The binder covers a patch of β-strands and adjoining loops on the Brassica splicing factor YJU2. The strands present leucine, isoleucine and aromatic side chains beside a lysine, while the loops add further nonpolar surface and exposed backbone groups.

Target sequence, possibly a single domain of the protein: MAELRFMLPVPARCNKCGNYMSEGTKFNSRVEQVTEETYLGIKIYRFYFKCTNCSAQLTIKTDPTNCGYLLFA

Starting design, a helical minibinder of 88 residues: NNQQLLQQHAKRLEKYKKYYSDNEWDFLMEQLIEQAAELSKRKGSPISFDDFEALFRLLAKQLKGIKLSKKDRKDMKRLMRKYGLAAQ

Predicted starting complex, target first:
């Protein structure tokens, strides 16, 4: 697991406090590979970051099927 | 051998190291080499530098949260088709 400077690729709303975080917001995030299984040889990553208002933990995963990201609470 | 080739490919990318912190670069190179080794294994042949560099650009963007361009998405699908679908 590593810590990276990560730019929010989609807008997010904190489930705990309702805070809105716009696309492009930068975070110091922790990153890990989700599984040893890949999608057609492409790894899937999970990023952990904190709400800018209440510090609740939020997660986002890469989505190689759609060449994008999926936000999780 | 394949590991020597991947290290040679990675050395050719060191001109981009200045755009990353040491921690970011180390993680990016670790992930890139692992992923390239997996693709090479799936196809049963060495990965070209051009495909290694394309994989680098895609991975670097993903790890920084940068959206993939139309060209990047085309490259990602091309790599998955060339290497991922070649598995037996």
């Amino acid at each position: 697991m590593a810590e990276l400077r990560f730019m929010l690729p989609v807008p997010a709303r904190c489930n705990k406090c309702g805070n809105y975080m716009s696309e492009g917001t930068k975070f110091n995030s922790r990153v890990e590979q989700v599984t040893e299984e890949t999608y057609l040889g492409i790894k899937i990553y999970r990023f952990y970051f904190k709400c800018t208002n209440c510090s609740a933990q939020l997660t986002i995963k890469t989505d190689p099927t759609n060449c994008g990201y999926l936000l999780f609470a | 051998n394949n590991q020597q080739l991947l290290q040679q490919h990675a050395k050719r990318l060191e001109k981009y190291k200045k755009y990353y912190s040491d921690n970011e670069w180390d993680f990016l190179m670790e992930q890139l080499i692992e992923q390239a080794a997996e693709l090479s294994k799936r196809k049963g042949s060495p990965i070209s530098f051009d495909d290694f560099e394309a994989l680098f650009r895609l991975l670097a963007k993903q790890l920084k949260g940068i959206k993939l361009s139309k060209k990047d998405r085309k490259d990602m699908k091309r790599l998955m088709r060339k290497y991922g679908l070649a598995a037996q």

The structures and binding effects described here may be plausible, but all are computed and none is measured. Target residues are always labelled as such; all others belong to the binder.

Initially, the binder's second helix sets Phe27 against target Ala2, Leu4 and Val31, and Gln31 against target Tyr45. Its third helix rests Leu63 on target Leu4, Tyr45 and Phe47. The following loop and fourth helix cover target Cys67 and the region around target Leu40. Each candidate is compared with the parent sequence, the best design up to that point.

## Candidate 1

Serine in place of Asn23, aspartate in place of Glu24 and glutamine in place of Leu63 greatly reduce predicted binding. No reliable complex emerges. Putting a polar amide into the hydrophobic patch that Leu63 occupies is a plausible cause, although the three mutations cannot be separated.

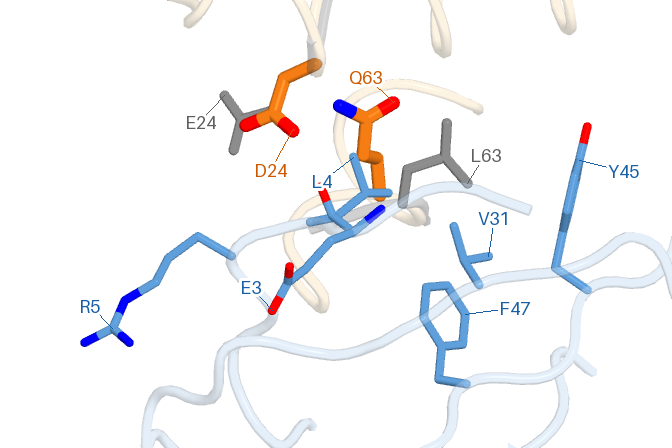
Glutamine in place of Leu63 and aspartate in place of Glu24, overlaid on the parent pose, with old side chains gray, new ones orange and target residues, including Leu4, Tyr45 and Phe47, blue. In every panel, a dashed line is a polar contact in that particular model; the text follows the consensus of the predictions, so the two can differ.

## Candidate 2

With aspartate in place of Asn23, glutamate in place of Gln31 and asparagine in place of Lys61, the design is strongly disfavored by the calculation. Its placement is uncertain. Of the original residues, only Gln31 is closely engaged, hydrogen bonding to target Lys43 and Tyr45, and a charge may be costly to bury there.

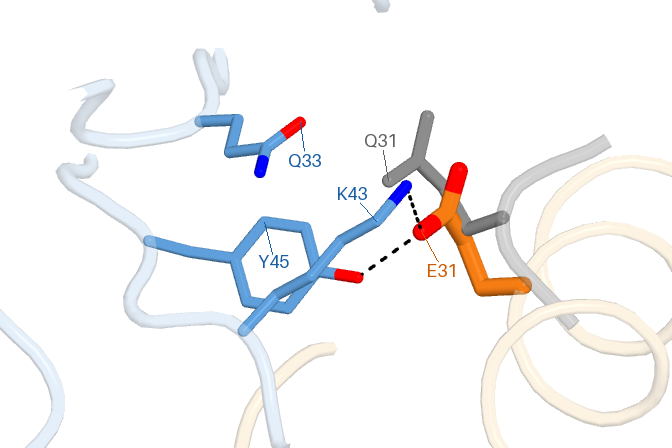
Glutamate in place of Gln31, with target Gln33, Lys43 and Tyr45.

## Candidate 3

Aspartate in place of Glu24, methionine in place of Gln62 and phenylalanine in place of Leu68 improve predicted binding. Met62 keeps the backbone hydrogen bond to target Tyr69 and adds contact with target Thr62, while Phe68 lays a larger side chain against target Cys67. Asp24 still touches target Leu4 but loses the bond to the backbone of target Arg5, and Met80 leaves target Leu40. Added nonpolar packing may outweigh these losses. All three mutations enter the parent sequence.

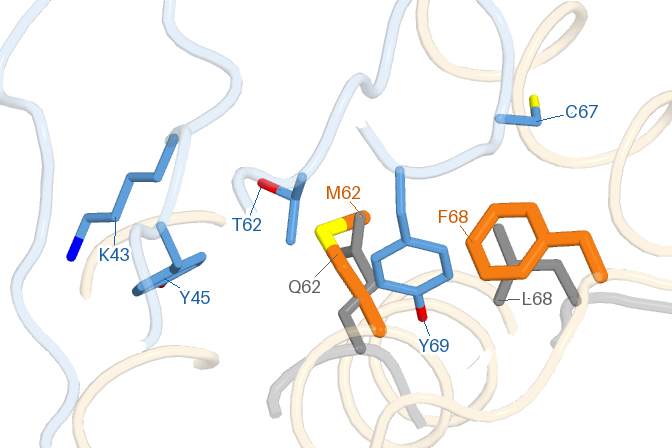
Methionine in place of Gln62 and phenylalanine in place of Leu68, with target Thr62, Cys67 and Tyr69.

## Candidate 4

This candidate has lysine in place of Gly65, valine in place of Ile66 and alanine in place of Gly84, and predicted binding falls sharply. No dependable structure is obtained. In the parent, Gly65 grazes target residues Phe6 to Pro9, and the Ile66 backbone bonds to target Tyr69. The loop may need glycine's small size or flexibility.

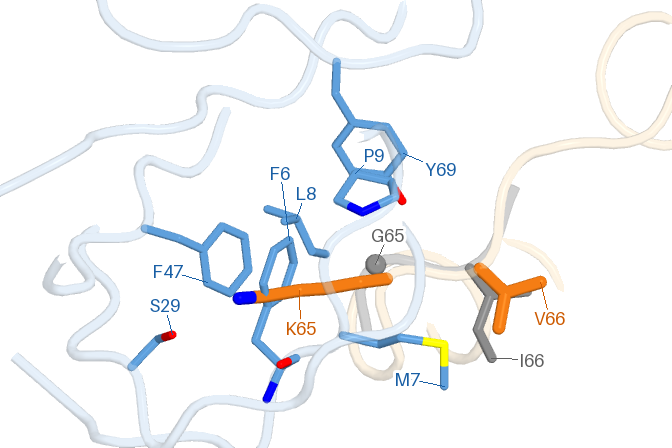
Lysine in place of Gly65 and valine in place of Ile66, overlaid on the parent pose near target Phe6, Met7 and Tyr69.

## Candidate 5

Tyrosine in place of Glu34, with leucine in place of both Lys64 and Phe68, is heavily disfavored by the calculation. The binder cannot be placed with confidence. Tyrosine cannot form the salt bridge that Glu34 makes with target Lys43, which may contribute. Lys64 bonds to target Met7 through its backbone, so its side chain's role is unclear.

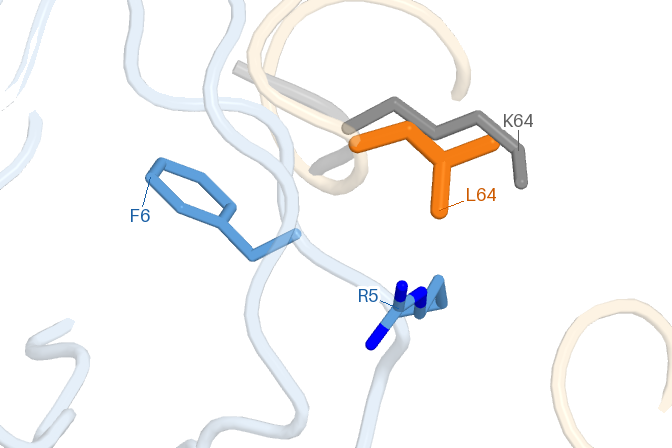
Leucine in place of Lys64, with target Arg5 and Phe6.

## Candidate 6

Tryptophan in place of Lys64, glutamate in place of Phe68 and phenylalanine in place of Arg73 reduce predicted binding. Trp64 adds contact with target Leu4, and Phe73 with target Asn66. However, hydrogen bonds from Asn23 to target Glu3 and from Ile66 to target Tyr69 disappear, and Glu68 brings a charge against target Cys67. The extra aromatic packing apparently fails to compensate.

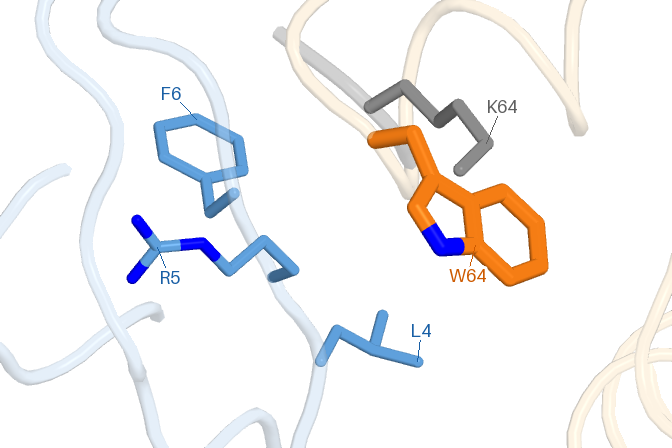
Tryptophan in place of Lys64, with target Leu4, Arg5 and Phe6.

## Candidate 7

With glutamate in place of Gln35 and isoleucine in place of both Leu63 and Phe68, predicted binding is much reduced. Both isoleucines keep their predecessors' partners. Glu35 still touches target Ile42 but loses the hydrogen bonds to the backbone of target Gly41 and Lys43, and Arg42 parts from target Leu40 and Gly41. A carboxylate cannot donate to backbone carbonyls as an amide can, which may explain the decline despite new contacts elsewhere.

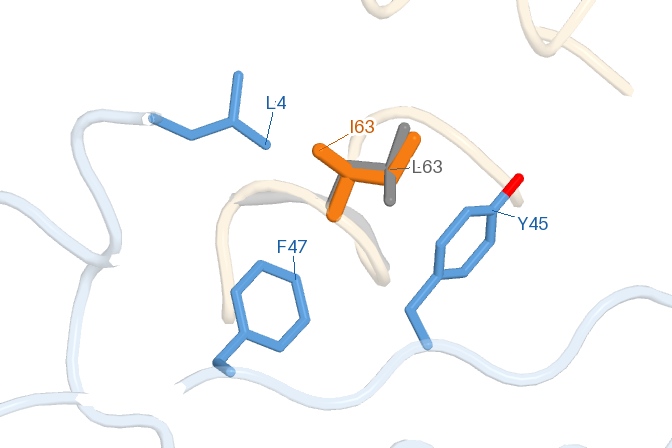
Isoleucine in place of Leu63, with target Leu4, Tyr45 and Phe47.

## Candidate 8

The combination of isoleucine in place of Phe27, valine in place of Gln35 and histidine in place of Met62 is strongly disfavored by the calculation. Without a trustworthy complex, only the parent's contacts offer clues. The mutations remove a ring from target Leu4, an amide from the target backbone and a flexible nonpolar chain from target Thr62; any could matter.

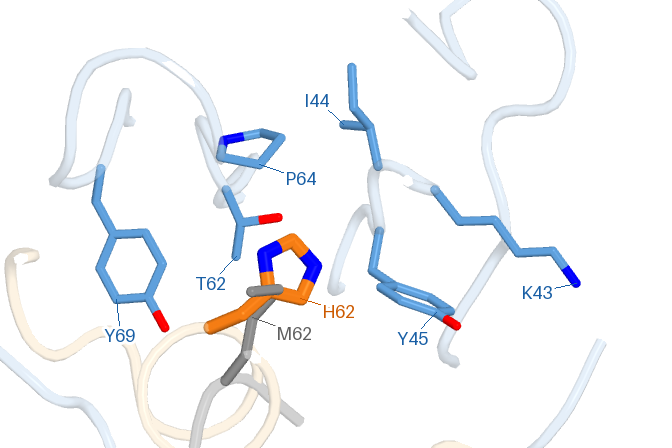
Histidine in place of Met62, with target Tyr45, Thr62 and Tyr69.

## Candidate 9

Arginine in place of His9, asparagine in place of Gln35 and glutamine in place of Lys64 are together favored by the calculation. Asn35 keeps the bond to the backbone of target Lys43, lies against that residue, and trades the bond to target Gly41 for one to target Tyr45. Gln64 preserves the backbone pairing with target Met7, and Arg9 makes no lasting contact. Elsewhere, Leu39 and Met80 regain target Gly41 and Leu40, respectively, while Leu59 loosens from target Tyr45. The shorter amide may fit better, though its effect is not isolated. This candidate becomes the parent sequence.

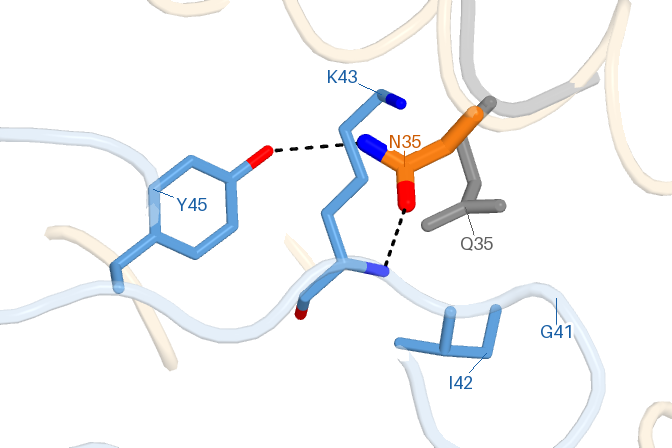
Asparagine in place of Gln35, with target Gly41, Ile42, Lys43 and Tyr45.

## Candidate 10

Tyrosine in place of Glu38, proline in place of Leu55 and leucine in place of Ile66 greatly reduce predicted binding. Tyr38 gains target Leu40 and Leu66 gains target Met7, while Asn35 shifts its bond from the backbone of target Lys43 to that of target Leu40. Proline may distort the third helix enough to outweigh the added packing.

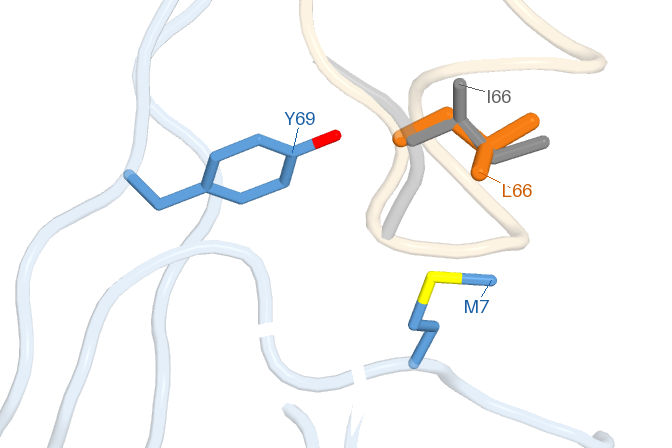
Leucine in place of Ile66, with target Met7 and Tyr69.

## Candidate 11

Given tyrosine in place of Asp24, arginine in place of Lys67 and methionine in place of Gly84, the calculation strongly disfavors the design. It yields no convincing arrangement. Arginine could in principle retain the salt bridge to target Glu23, so added bulk near target Leu4 or Leu40 seems the likelier cause.

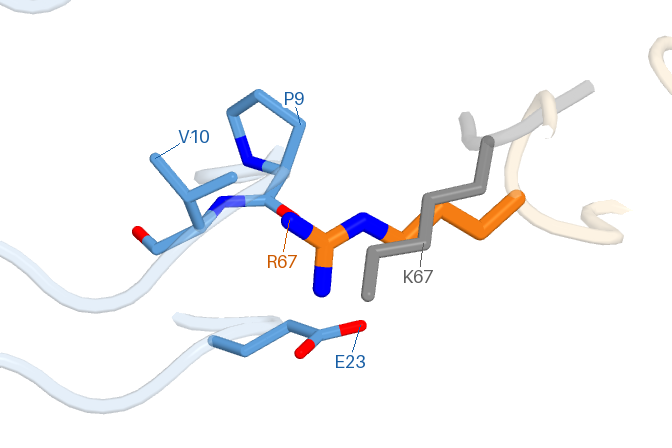
Arginine in place of Lys67, overlaid on the parent pose near target Pro9, Val10 and Glu23.

## Candidate 12

With lysine in place of both Arg42 and Leu59, and phenylalanine in place of Arg73, predicted binding drops steeply. The binding mode is unresolved. In the parent, Arg42 lies against target Leu40 and Gly41, and Arg73 against target Cys67. Leu59 only brushes target Tyr45, so a charge there might instead disturb the binder's own packing.

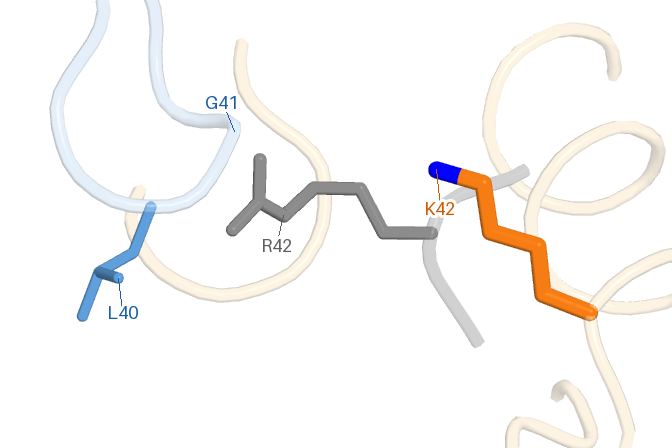
Lysine in place of Arg42, overlaid on the parent pose near target Leu40 and Gly41.

## Candidate 13

Asparagine in place of Asp24, aspartate in place of Glu34 and glutamine in place of Arg73 are disfavored by the calculation. Asn24 gains a hydrogen bond to the backbone of target Arg5 as Asn23 loses one to target Glu3. Asp34 remains marginal to target Lys43, and Gln73 still meets target Cys67. These small shifts do not clearly explain the result.

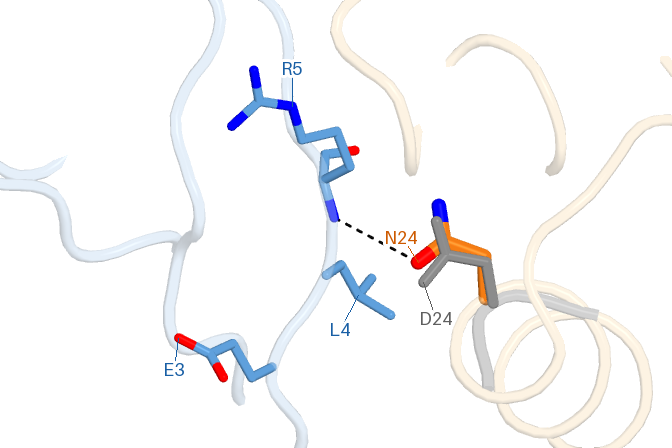
Asparagine in place of Asp24, with target Glu3, Leu4 and Arg5.

## Candidate 14

With glutamate in place of Gln8, alanine in place of the binder's Lys43 and isoleucine in place of Leu58, predicted binding is improved. None of these positions touches the target consistently, before or after. Phe68 gains target Gly68, while Arg42 loses target Gly41 and Met62 its backbone bond to target Tyr69. The contacts leave the gain unexplained, and it may arise within the binder's fold. All three mutations are carried forward.

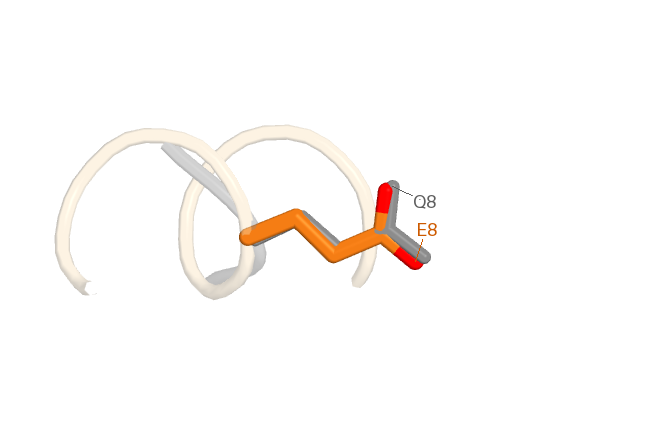
Glutamate in place of Gln8, with no target residue near enough to show.

## Candidate 15

Alanine in place of Asp24, glycine in place of Arg42 and arginine in place of Met80 sharply reduce predicted binding. Ala24 scarcely reaches target Leu4 and lacks the bond to target Arg5 that Asp24 makes in this parent. Gly42 and Leu85 lose target Leu40, and the Glu34 salt bridge disappears. Arg80 bonds to the backbone of target Thr65 but gives up target Ile42. Poorer coverage of these hydrophobic residues probably contributes.

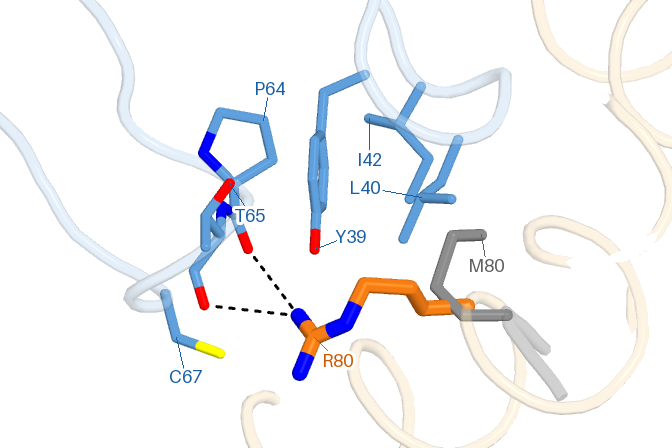
Arginine in place of Met80, with target Tyr39, Leu40, Ile42 and Thr65.

## Candidate 16

A design with isoleucine in place of Leu55, histidine in place of Met62 and lysine in place of Leu63 is heavily disfavored by the calculation. No well-defined complex results. Met62 and Leu63 both lie against target Tyr45 in the parent, and polar or charged replacements probably suit that surface poorly.

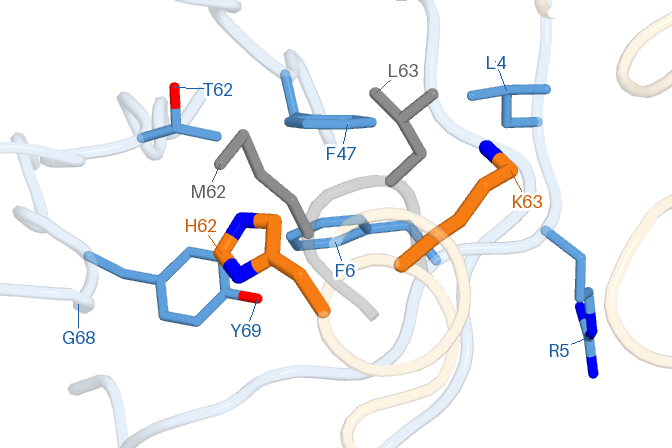
Histidine in place of Met62 and lysine in place of Leu63, overlaid on the parent pose near target Leu4, Phe47, Thr62 and Tyr69.

## The resulting interface

Candidate 14 is the best design overall, with predicted binding greatly improved over the start. It combines the mutations of candidates 3, 9 and 14.

Final sequence: NNQQLLQERAKRLEKYKKYYSDNDWDFLMEQLIENAAELSKRAGSPISFDDFEALFRILAKMLQGIKFSKKDRKDMKRLMRKYGLAAQ

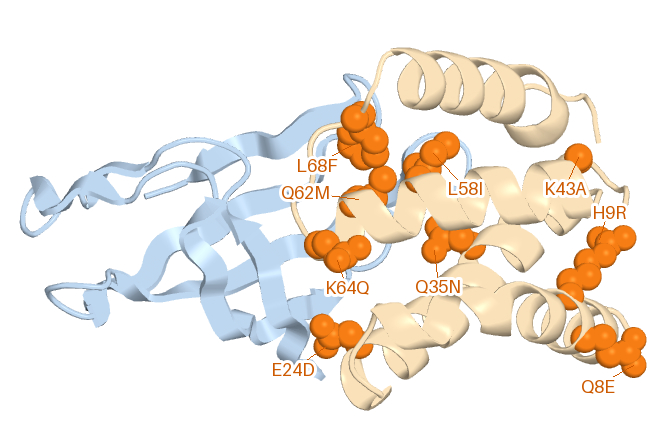
The final complex, with the target pale blue, the binder pale orange and side chains that differ from the start as orange spheres.

The predictions favor nonpolar side chains over the target's hydrophobic patches: Phe27 on target Leu4 and Val31, Met62 and Leu63 on target Tyr45, Phe68 on target Cys67 to Tyr69, and Met80 on target Tyr39, Leu40 and Ile42. They also favor neutral amides at positions 31 and 35, which hydrogen bond to target Tyr45. Asn23 and Asp24 engage the target backbone, Glu34 and Lys67 pair with target Lys43 and Glu23, and Arg42 and Arg73 rest on target Leu40 and Cys67. The binder's backbone on either side of Gly65 bonds to target Met7 and Tyr69.

Because mutations always came in groups, preferences at single positions remain inferences. With that limit, the predictions argue against polar residues at positions 62 and 63, carboxylates at 31, 35 and 68, a charge at 80, bulk at 65 and proline within the third helix. They favor added packing where the binder's fold and its main hydrogen bonds to the target are preserved.